Antibody Side Chains Against a Hemerythrin Family Protein

The target is a hemerythrin family protein from Aliamphritea, or possibly one domain of it. Its sequence is: MEKTSDLIWQDTQHQELFRLIDKIKEDGVEADIFVRLYDYAEHHFSLEEAYMRESGYPDIESHIAAHNKFRQELTNMVTQHHDYDEVLRESLATFLSEWLKRHIWGVDKQFEAYILSSDIK

The binder is an antibody Fv, which starts as: VH: EVQLVESGGGLVQPGGSLRLSCAASGFTLKYFFIHWVRQAPGKGLEWVARILAFFRITNYADSVKGRFTISADTSKNTAYLQMNSLRAEDTAVYYCARDLDPIGSSYLAYWGQGTLVTVSS VL: DIQMTQSPSSLSASVGDRVTITCRASQDIDSYLAWYQQKPGKAPKLLIYSAFSLQSGVPSRFSGSGSGTDFTLTISSLQPEDFATYYCQQSFETPLTFGQGTKVEIK

Computed backbone of the complex, before any changes:
Amino acid sequence: MEKTSDLIWQDTQHQELFRLIDKIKEDGVEADIFVRLYDYAEHHFSLEEAYMRESGYPDIESHIAAHNKFRQELTNMVTQHHDYDEVLRESLATFLSEWLKRHIWGVDKQFEAYILSSDIK
Amino acid sequence: EVQLVESGGGLVQPGGSLRLSCAASGFTLKYFFIHWVRQAPGKGLEWVARILAFFRITNYADSVKGRFTISADTSKNTAYLQMNSLRAEDTAVYYCARDLDPIGSSYLAYWGQGTLVTVSS
Amino acid sequence: DIQMTQSPSSLSASVGDRVTITCRASQDIDSYLAWYQQKPGKAPKLLIYSAFSLQSGVPSRFSGSGSGTDFTLTISSLQPEDFATYYCQQSFETPLTFGQGTKVEIK
Repeated sequence: MEKTSDLIWQDTQHQELFRLIDKIKEDGVEADIFVRLYDYAEHHFSLEEAYMRESGYPDIESHIAAHNKFRQELTNMVTQHHDYDEVLRESLATFLSEWLKRHIWGVDKQFEAYILSSDIK
Repeated sequence: EVQLVESGGGLVQPGGSLRLSCAASGFTLKYFFIHWVRQAPGKGLEWVARILAFFRITNYADSVKGRFTISADTSKNTAYLQMNSLRAEDTAVYYCARDLDPIGSSYLAYWGQGTLVTVSS
Repeated sequence: DIQMTQSPSSLSASVGDRVTITCRASQDIDSYLAWYQQKPGKAPKLLIYSAFSLQSGVPSRFSGSGSGTDFTLTISSLQPEDFATYYCQQSFETPLTFGQGTKVEIK
């Protein structure tokens, strides 16, 4: 997978997110892959938010808002369905893949730029 | 208001069986991981099992695997722990708990008050 | 299985003191860590999730730090109601595991 960030921890987590995204596109994938992807995304978001707090990142509120919208959209997709079926599986796979890619190449790049510009550590 | 109420605890002989119930209210149970966590008298916390009914995912601690079965009846908004081949070391207060969010990350945000299981000859 | 080791097993402190409790994982668990408070006869209460994040309704004197294998719960100014036992728990993989607990007593 192409490098996504010069922050080693961020790139490592992005690589795992893309690996899980690729797995949810495979036929016959078990539902636990969506749980693993959601869980990993949540921890990625939490680590980012902690670093933003410590570094004084000026756009932290808009970044947290993007993370909250992800949680809300996913929750709505799952809880508005009565049963887990192939239609929901396809919708979840599409949403997770597209949302995470846009987030990684969008707002995560903005945070990376901030840290690197301020960083001699 | 999220509530979890355990029931079904009691005194049972070694080798016996018991079924615990976790009645949920204020949320739709099938969209959340429901966990069982136990605490032997004067001891720490031990995770036992979890279920996410919507995706049909279950996981167990090694100490109970093959003896305990977690299940859910979504029409009754209730989870169950079937405990077979009970041993003295299974004596504990059994709590049910819910994850923070749907498709959650196993952070136990809501707890019942527990039900006592005593395994004694 | 991932072993969680807490330090100290018990401590005594005065109201207003800064209290620090540590938790060590037997392997790298990233930030998949929670802290719980339990008072006698009560169910545990979630304080911190994802190592750093404060649960709704928890006083801001509680904070969490650390990643990888070493984690810390800090109470910046101990209050009388903070007398309790505190547990860490890893959520990196099943089986989920707890530390053995740290009992905090008010002098």

The site is mostly helical, spanning residues from A31 to A50 and from L74 to L92, with a loop at H81 to Y84. Binder residues carry H: or L: for the heavy or light chain, target residues have no prefix, and numbering is sequential along each chain. All structures and binding effects here are model predictions, and experiments might show otherwise.

The first variant, H:Y31K+H:Y107F, is predicted to bind far more weakly than the starting design. H:Y31 rests against V78 and T79 and hydrogen bonds to the H81 backbone, while H:Y107 has no steady contact. The variant cannot be placed reliably on the target. Losing the H:Y31 ring is a plausible cause, but the two edits are not tested separately.

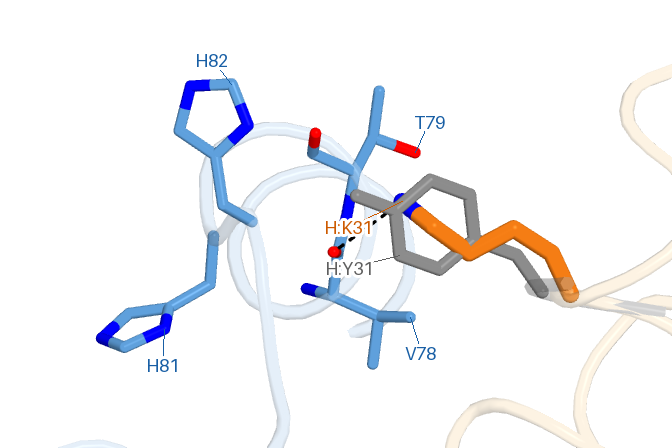
H:Y31K beside target V78, T79, H81 and H82, with the old side chain gray, the new one orange and the target's residues blue. Each close-up shows one of several predicted models, with close polar atoms joined by dashes; a bond that most other predictions lack is treated as absent in the text.

With L:S31A, computed binding is about unchanged. Serine and alanine both just graze H43, so the hydroxyl seems to add little in this setting. The starting design is kept.

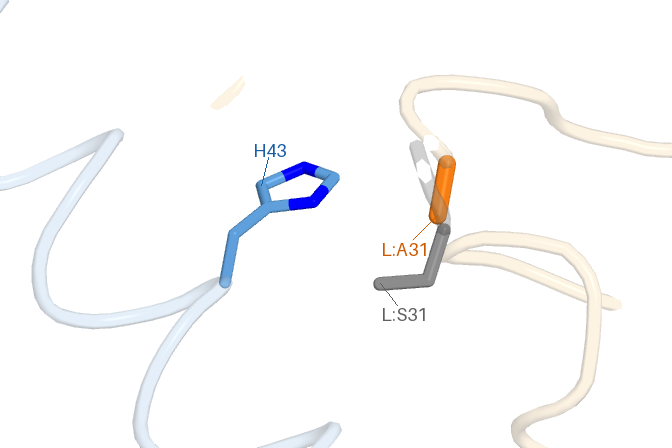
L:S31A near target H43.

For H:F54K, predicted binding is much weaker. The phenylalanine, in CDR-H2, lies against V78, H81, D83, Y84 and L88, and lysine yields no dependable pose. A flexible, charged chain probably cannot replace a broad ring on this partly nonpolar surface, even with the acidic D83 nearby.

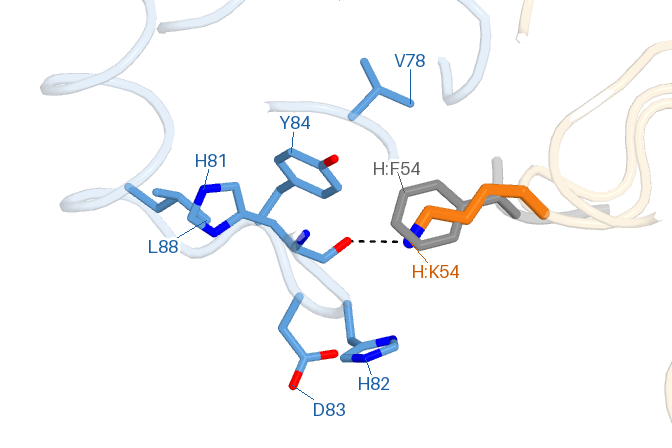
H:F54K among target V78, H81, H82, D83, Y84 and L88.

Computed binding goes down with L:F52A. The ring in CDR-L2 covers L47 and A50, and without it the pose becomes uncertain. A methyl group is likely too small to bury that hydrophobic patch.

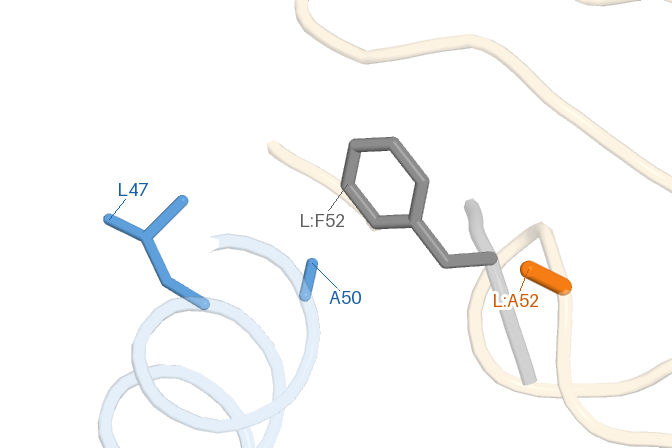
L:F52A opposite target L47 and A50.

L:Y32E scores about level with the starting design. Tyrosine packs against H43, whereas glutamate hydrogen bonds to it and also touches S46. Elsewhere, the L:F92 backbone gains a bond to H43, H:I103 leaves V35, and the acidic H:D101 is no longer close to E42. The changes may offset one another, and the edit is not kept.

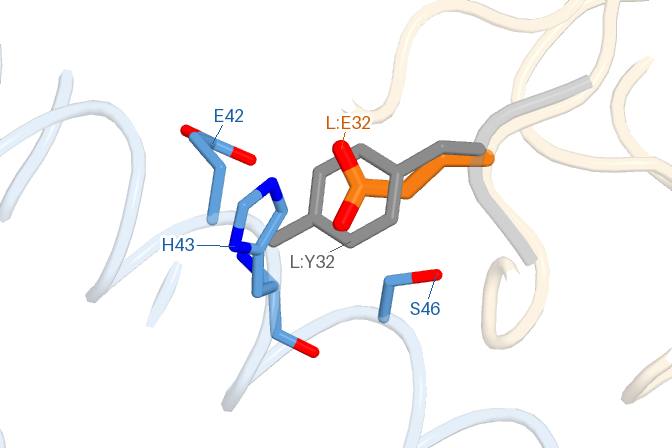
L:Y32E with target E42, H43 and S46, the old binder laid onto the new pose.

H:I103L+L:S31D is predicted to bind far more weakly. H:I103, in CDR-H3, sits among V35, Y38, L74 and V78, while L:S31 only brushes H43. No trustworthy pose remains. Leucine's different branching may fit poorly, or the added negative charge may be unwelcome; the pair cannot tell us which.

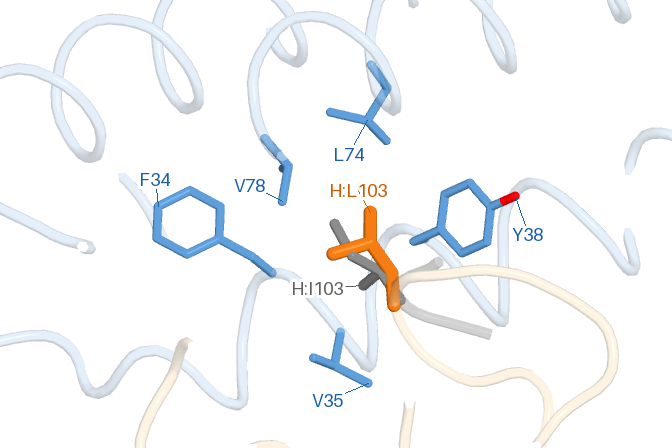
H:I103L among target F34, V35, Y38, L74 and V78.

H:F55R scores far below the starting design. The phenylalanine meets A31, Y84 and L92, a largely nonpolar patch that presumably offers little to a charged guanidinium group. The model finds no convincing placement for this variant.

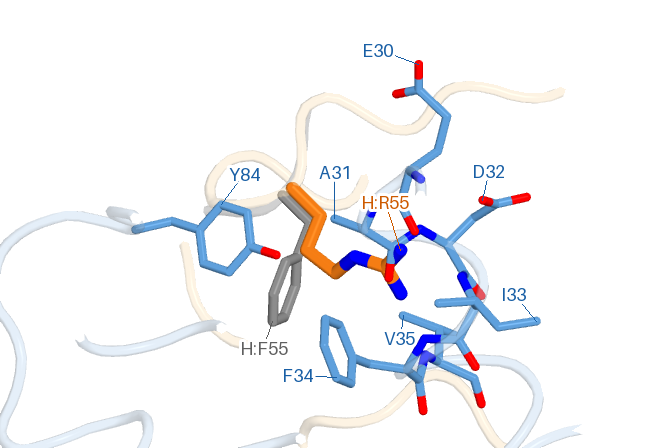
H:F55R near target A31, V35 and Y84, the variant laid onto the earlier design's pose.

With H:F54V, computed binding goes down sharply, and the pose is unreliable. Valine is hydrophobic but much smaller than the ring that reaches from V78 to Y84 and L88. Together with the lysine result, this suggests that the position needs a large, flat, nonpolar surface.

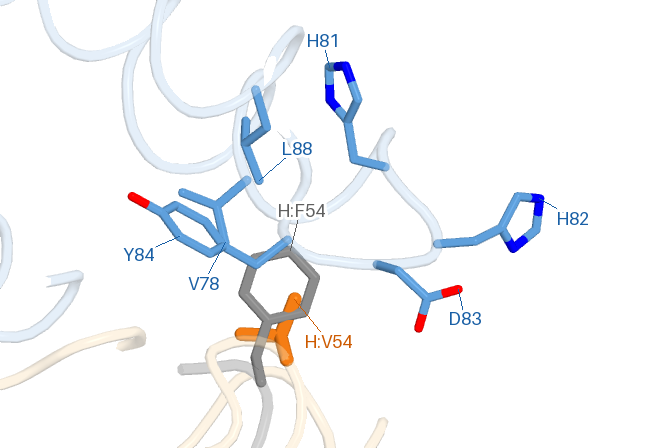
H:F54V among target V78, H81, H82, D83, Y84 and L88.

L:S50R leaves predicted binding much as it was. The serine's hydrogen bond to S46 gives way to arginine packing against E42, without a salt bridge. H:D101 is no longer near E42, but H:P102 loses contact with T75. The trade appears even, and serine stays.

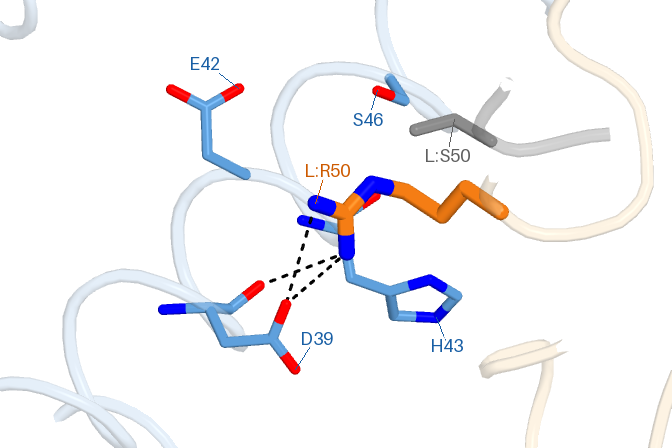
L:S50R near target D39, E42, H43 and S46.

Predicted binding is far weaker for H:F55T, which has no well-defined pose. Small, polar threonine probably cannot span A31, Y84 and L92. Since arginine also does poorly here, the ring's nonpolar bulk seems to be what matters.

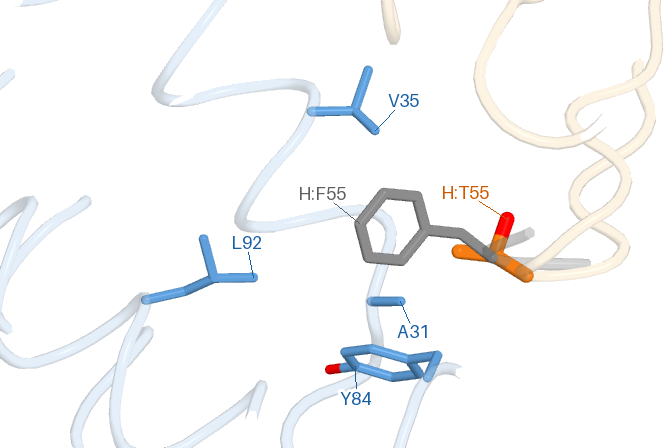
H:F55T with target A31, V35, Y84 and L92, the variant laid onto the earlier design's pose.

H:S105V+L:S91N scores below the starting design, which remains the best design so far. H:S105 lightly touches Y38, D39 and E42, and L:S91 just reaches D39. Larger side chains might crowd this polar area, but the pose is too uncertain to show that or to separate the edits.

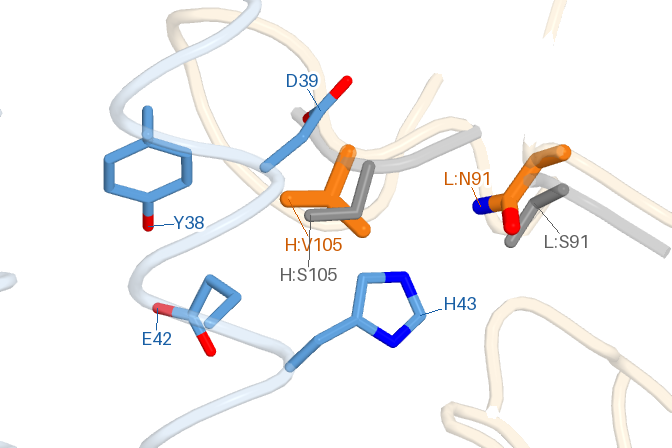
H:S105V+L:S91N beside target Y38, D39, E42 and H43.

H:D101N is predicted to bind much more tightly. Aspartate puts a negative charge near E42, whereas asparagine, similar in size but neutral, packs against Y38 and hydrogen bonds to it. H:S105 gains a backbone bond to D39, L:S53 bonds to S46, and H:F55 takes over the V35 contact from H:I103. Relief of repulsion probably helps, but L:Y32E and L:S50R also separate the two acids without a net gain, so the new bonds likely matter too. This becomes the best design so far, and the edit is carried forward.

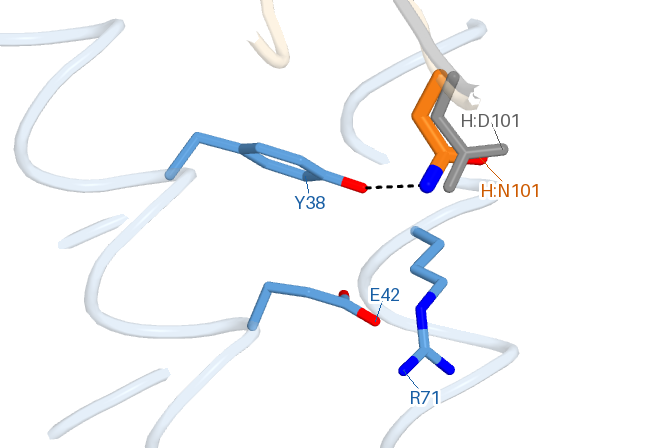
H:D101N with target Y38, E42 and R71.

When L:S31A is added to this design, computed binding goes down steeply. Either side chain still only grazes H43, so the local contact does not explain the drop. Farther away, the H:N101 bond to Y38 and the H:S105 bond to D39 disappear, although L:D30 gains a bond to H43. An edit that is neutral in one background can apparently unsettle another, and serine is retained.

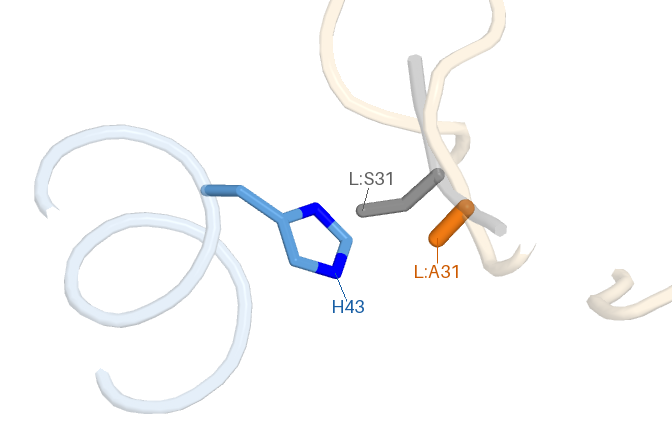
L:S31A near target H43.

H:L52G+H:I57E scores far below the best design so far. Glycine gives up the leucine's light touch on V35. Glutamate, replacing an isoleucine that rests on D32, bonds to that residue's backbone but brings two negative charges together. H:Y107 also loses its hydrogen bond and packing with H43, while H:K30 gains a salt bridge with D83. Repulsion and a more flexible CDR-H2 are both possible causes.

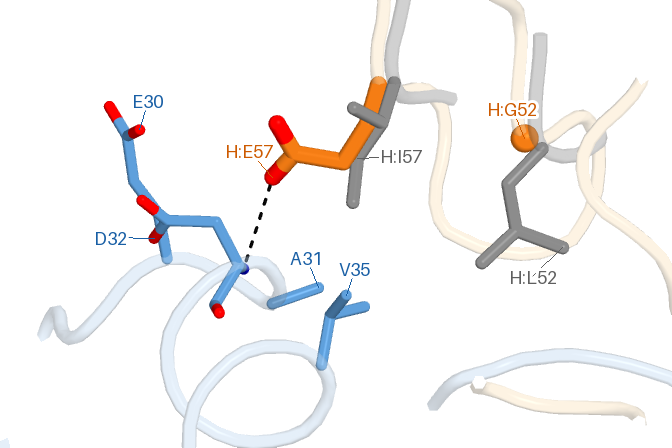
H:L52G+H:I57E near target E30, A31, D32 and V35.

For H:K30R+L:Y32F, predicted binding is stronger. Arginine, like lysine, packs against H82 and forms a hydrogen bond there, though no longer to the backbone. Phenylalanine keeps the tyrosine's contact with H43 and adds D39 and Y40. L:D30 also gains a bond to Q13, and H:Y31 packs against H81. Broader packing may explain the gain, but neither edit can be credited alone. Both are kept.

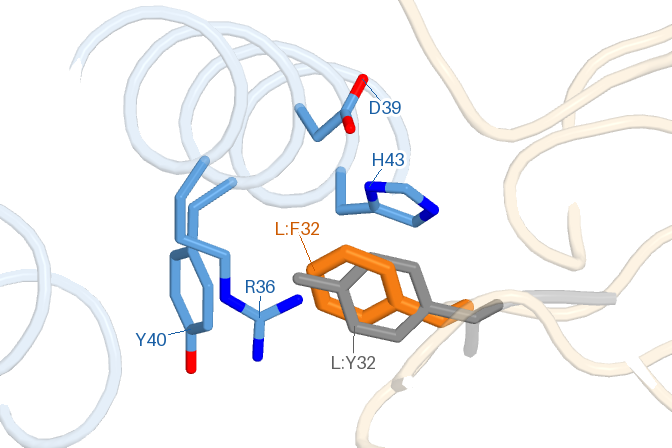
L:Y32F with target R36, D39, Y40 and H43.

The best design overall is H:K30R+H:D101N+L:Y32F. It is predicted to bind far more tightly than the start, with moderate confidence in the modelled interface. Its sequence is: VH: EVQLVESGGGLVQPGGSLRLSCAASGFTLRYFFIHWVRQAPGKGLEWVARILAFFRITNYADSVKGRFTISADTSKNTAYLQMNSLRAEDTAVYYCARDLNPIGSSYLAYWGQGTLVTVSS VL: DIQMTQSPSSLSASVGDRVTITCRASQDIDSFLAWYQQKPGKAPKLLIYSAFSLQSGVPSRFSGSGSGTDFTLTISSLQPEDFATYYCQQSFETPLTFGQGTKVEIK

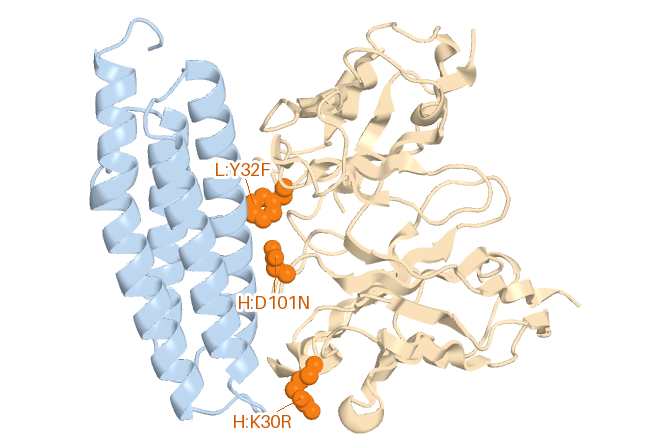
The whole final complex, with the target pale blue, the binder pale orange and side chains that differ from the start as orange spheres.

Against this target, the predictions favor aromatic rings on the nonpolar patches: H:F54 against V78, Y84 and L88, H:F55 against A31, V35 and L92, and L:F52 over L47 and A50. They favor a neutral hydrogen-bonding side chain at H:101, facing Y38, and keeping serine at L:31 alongside it. On the less direct evidence of paired edits, they support H:Y31 by V78 and H81, H:I103 by Y38 and L74, small H:S105 by D39, H:R30 at H82, and L:F32 by Y40 and H43. They argue against shrinking the rings at H:54, H:55 and L:52, putting positive charge at H:54 or H:55, and placing an acid beside E42 or, less certainly, D32.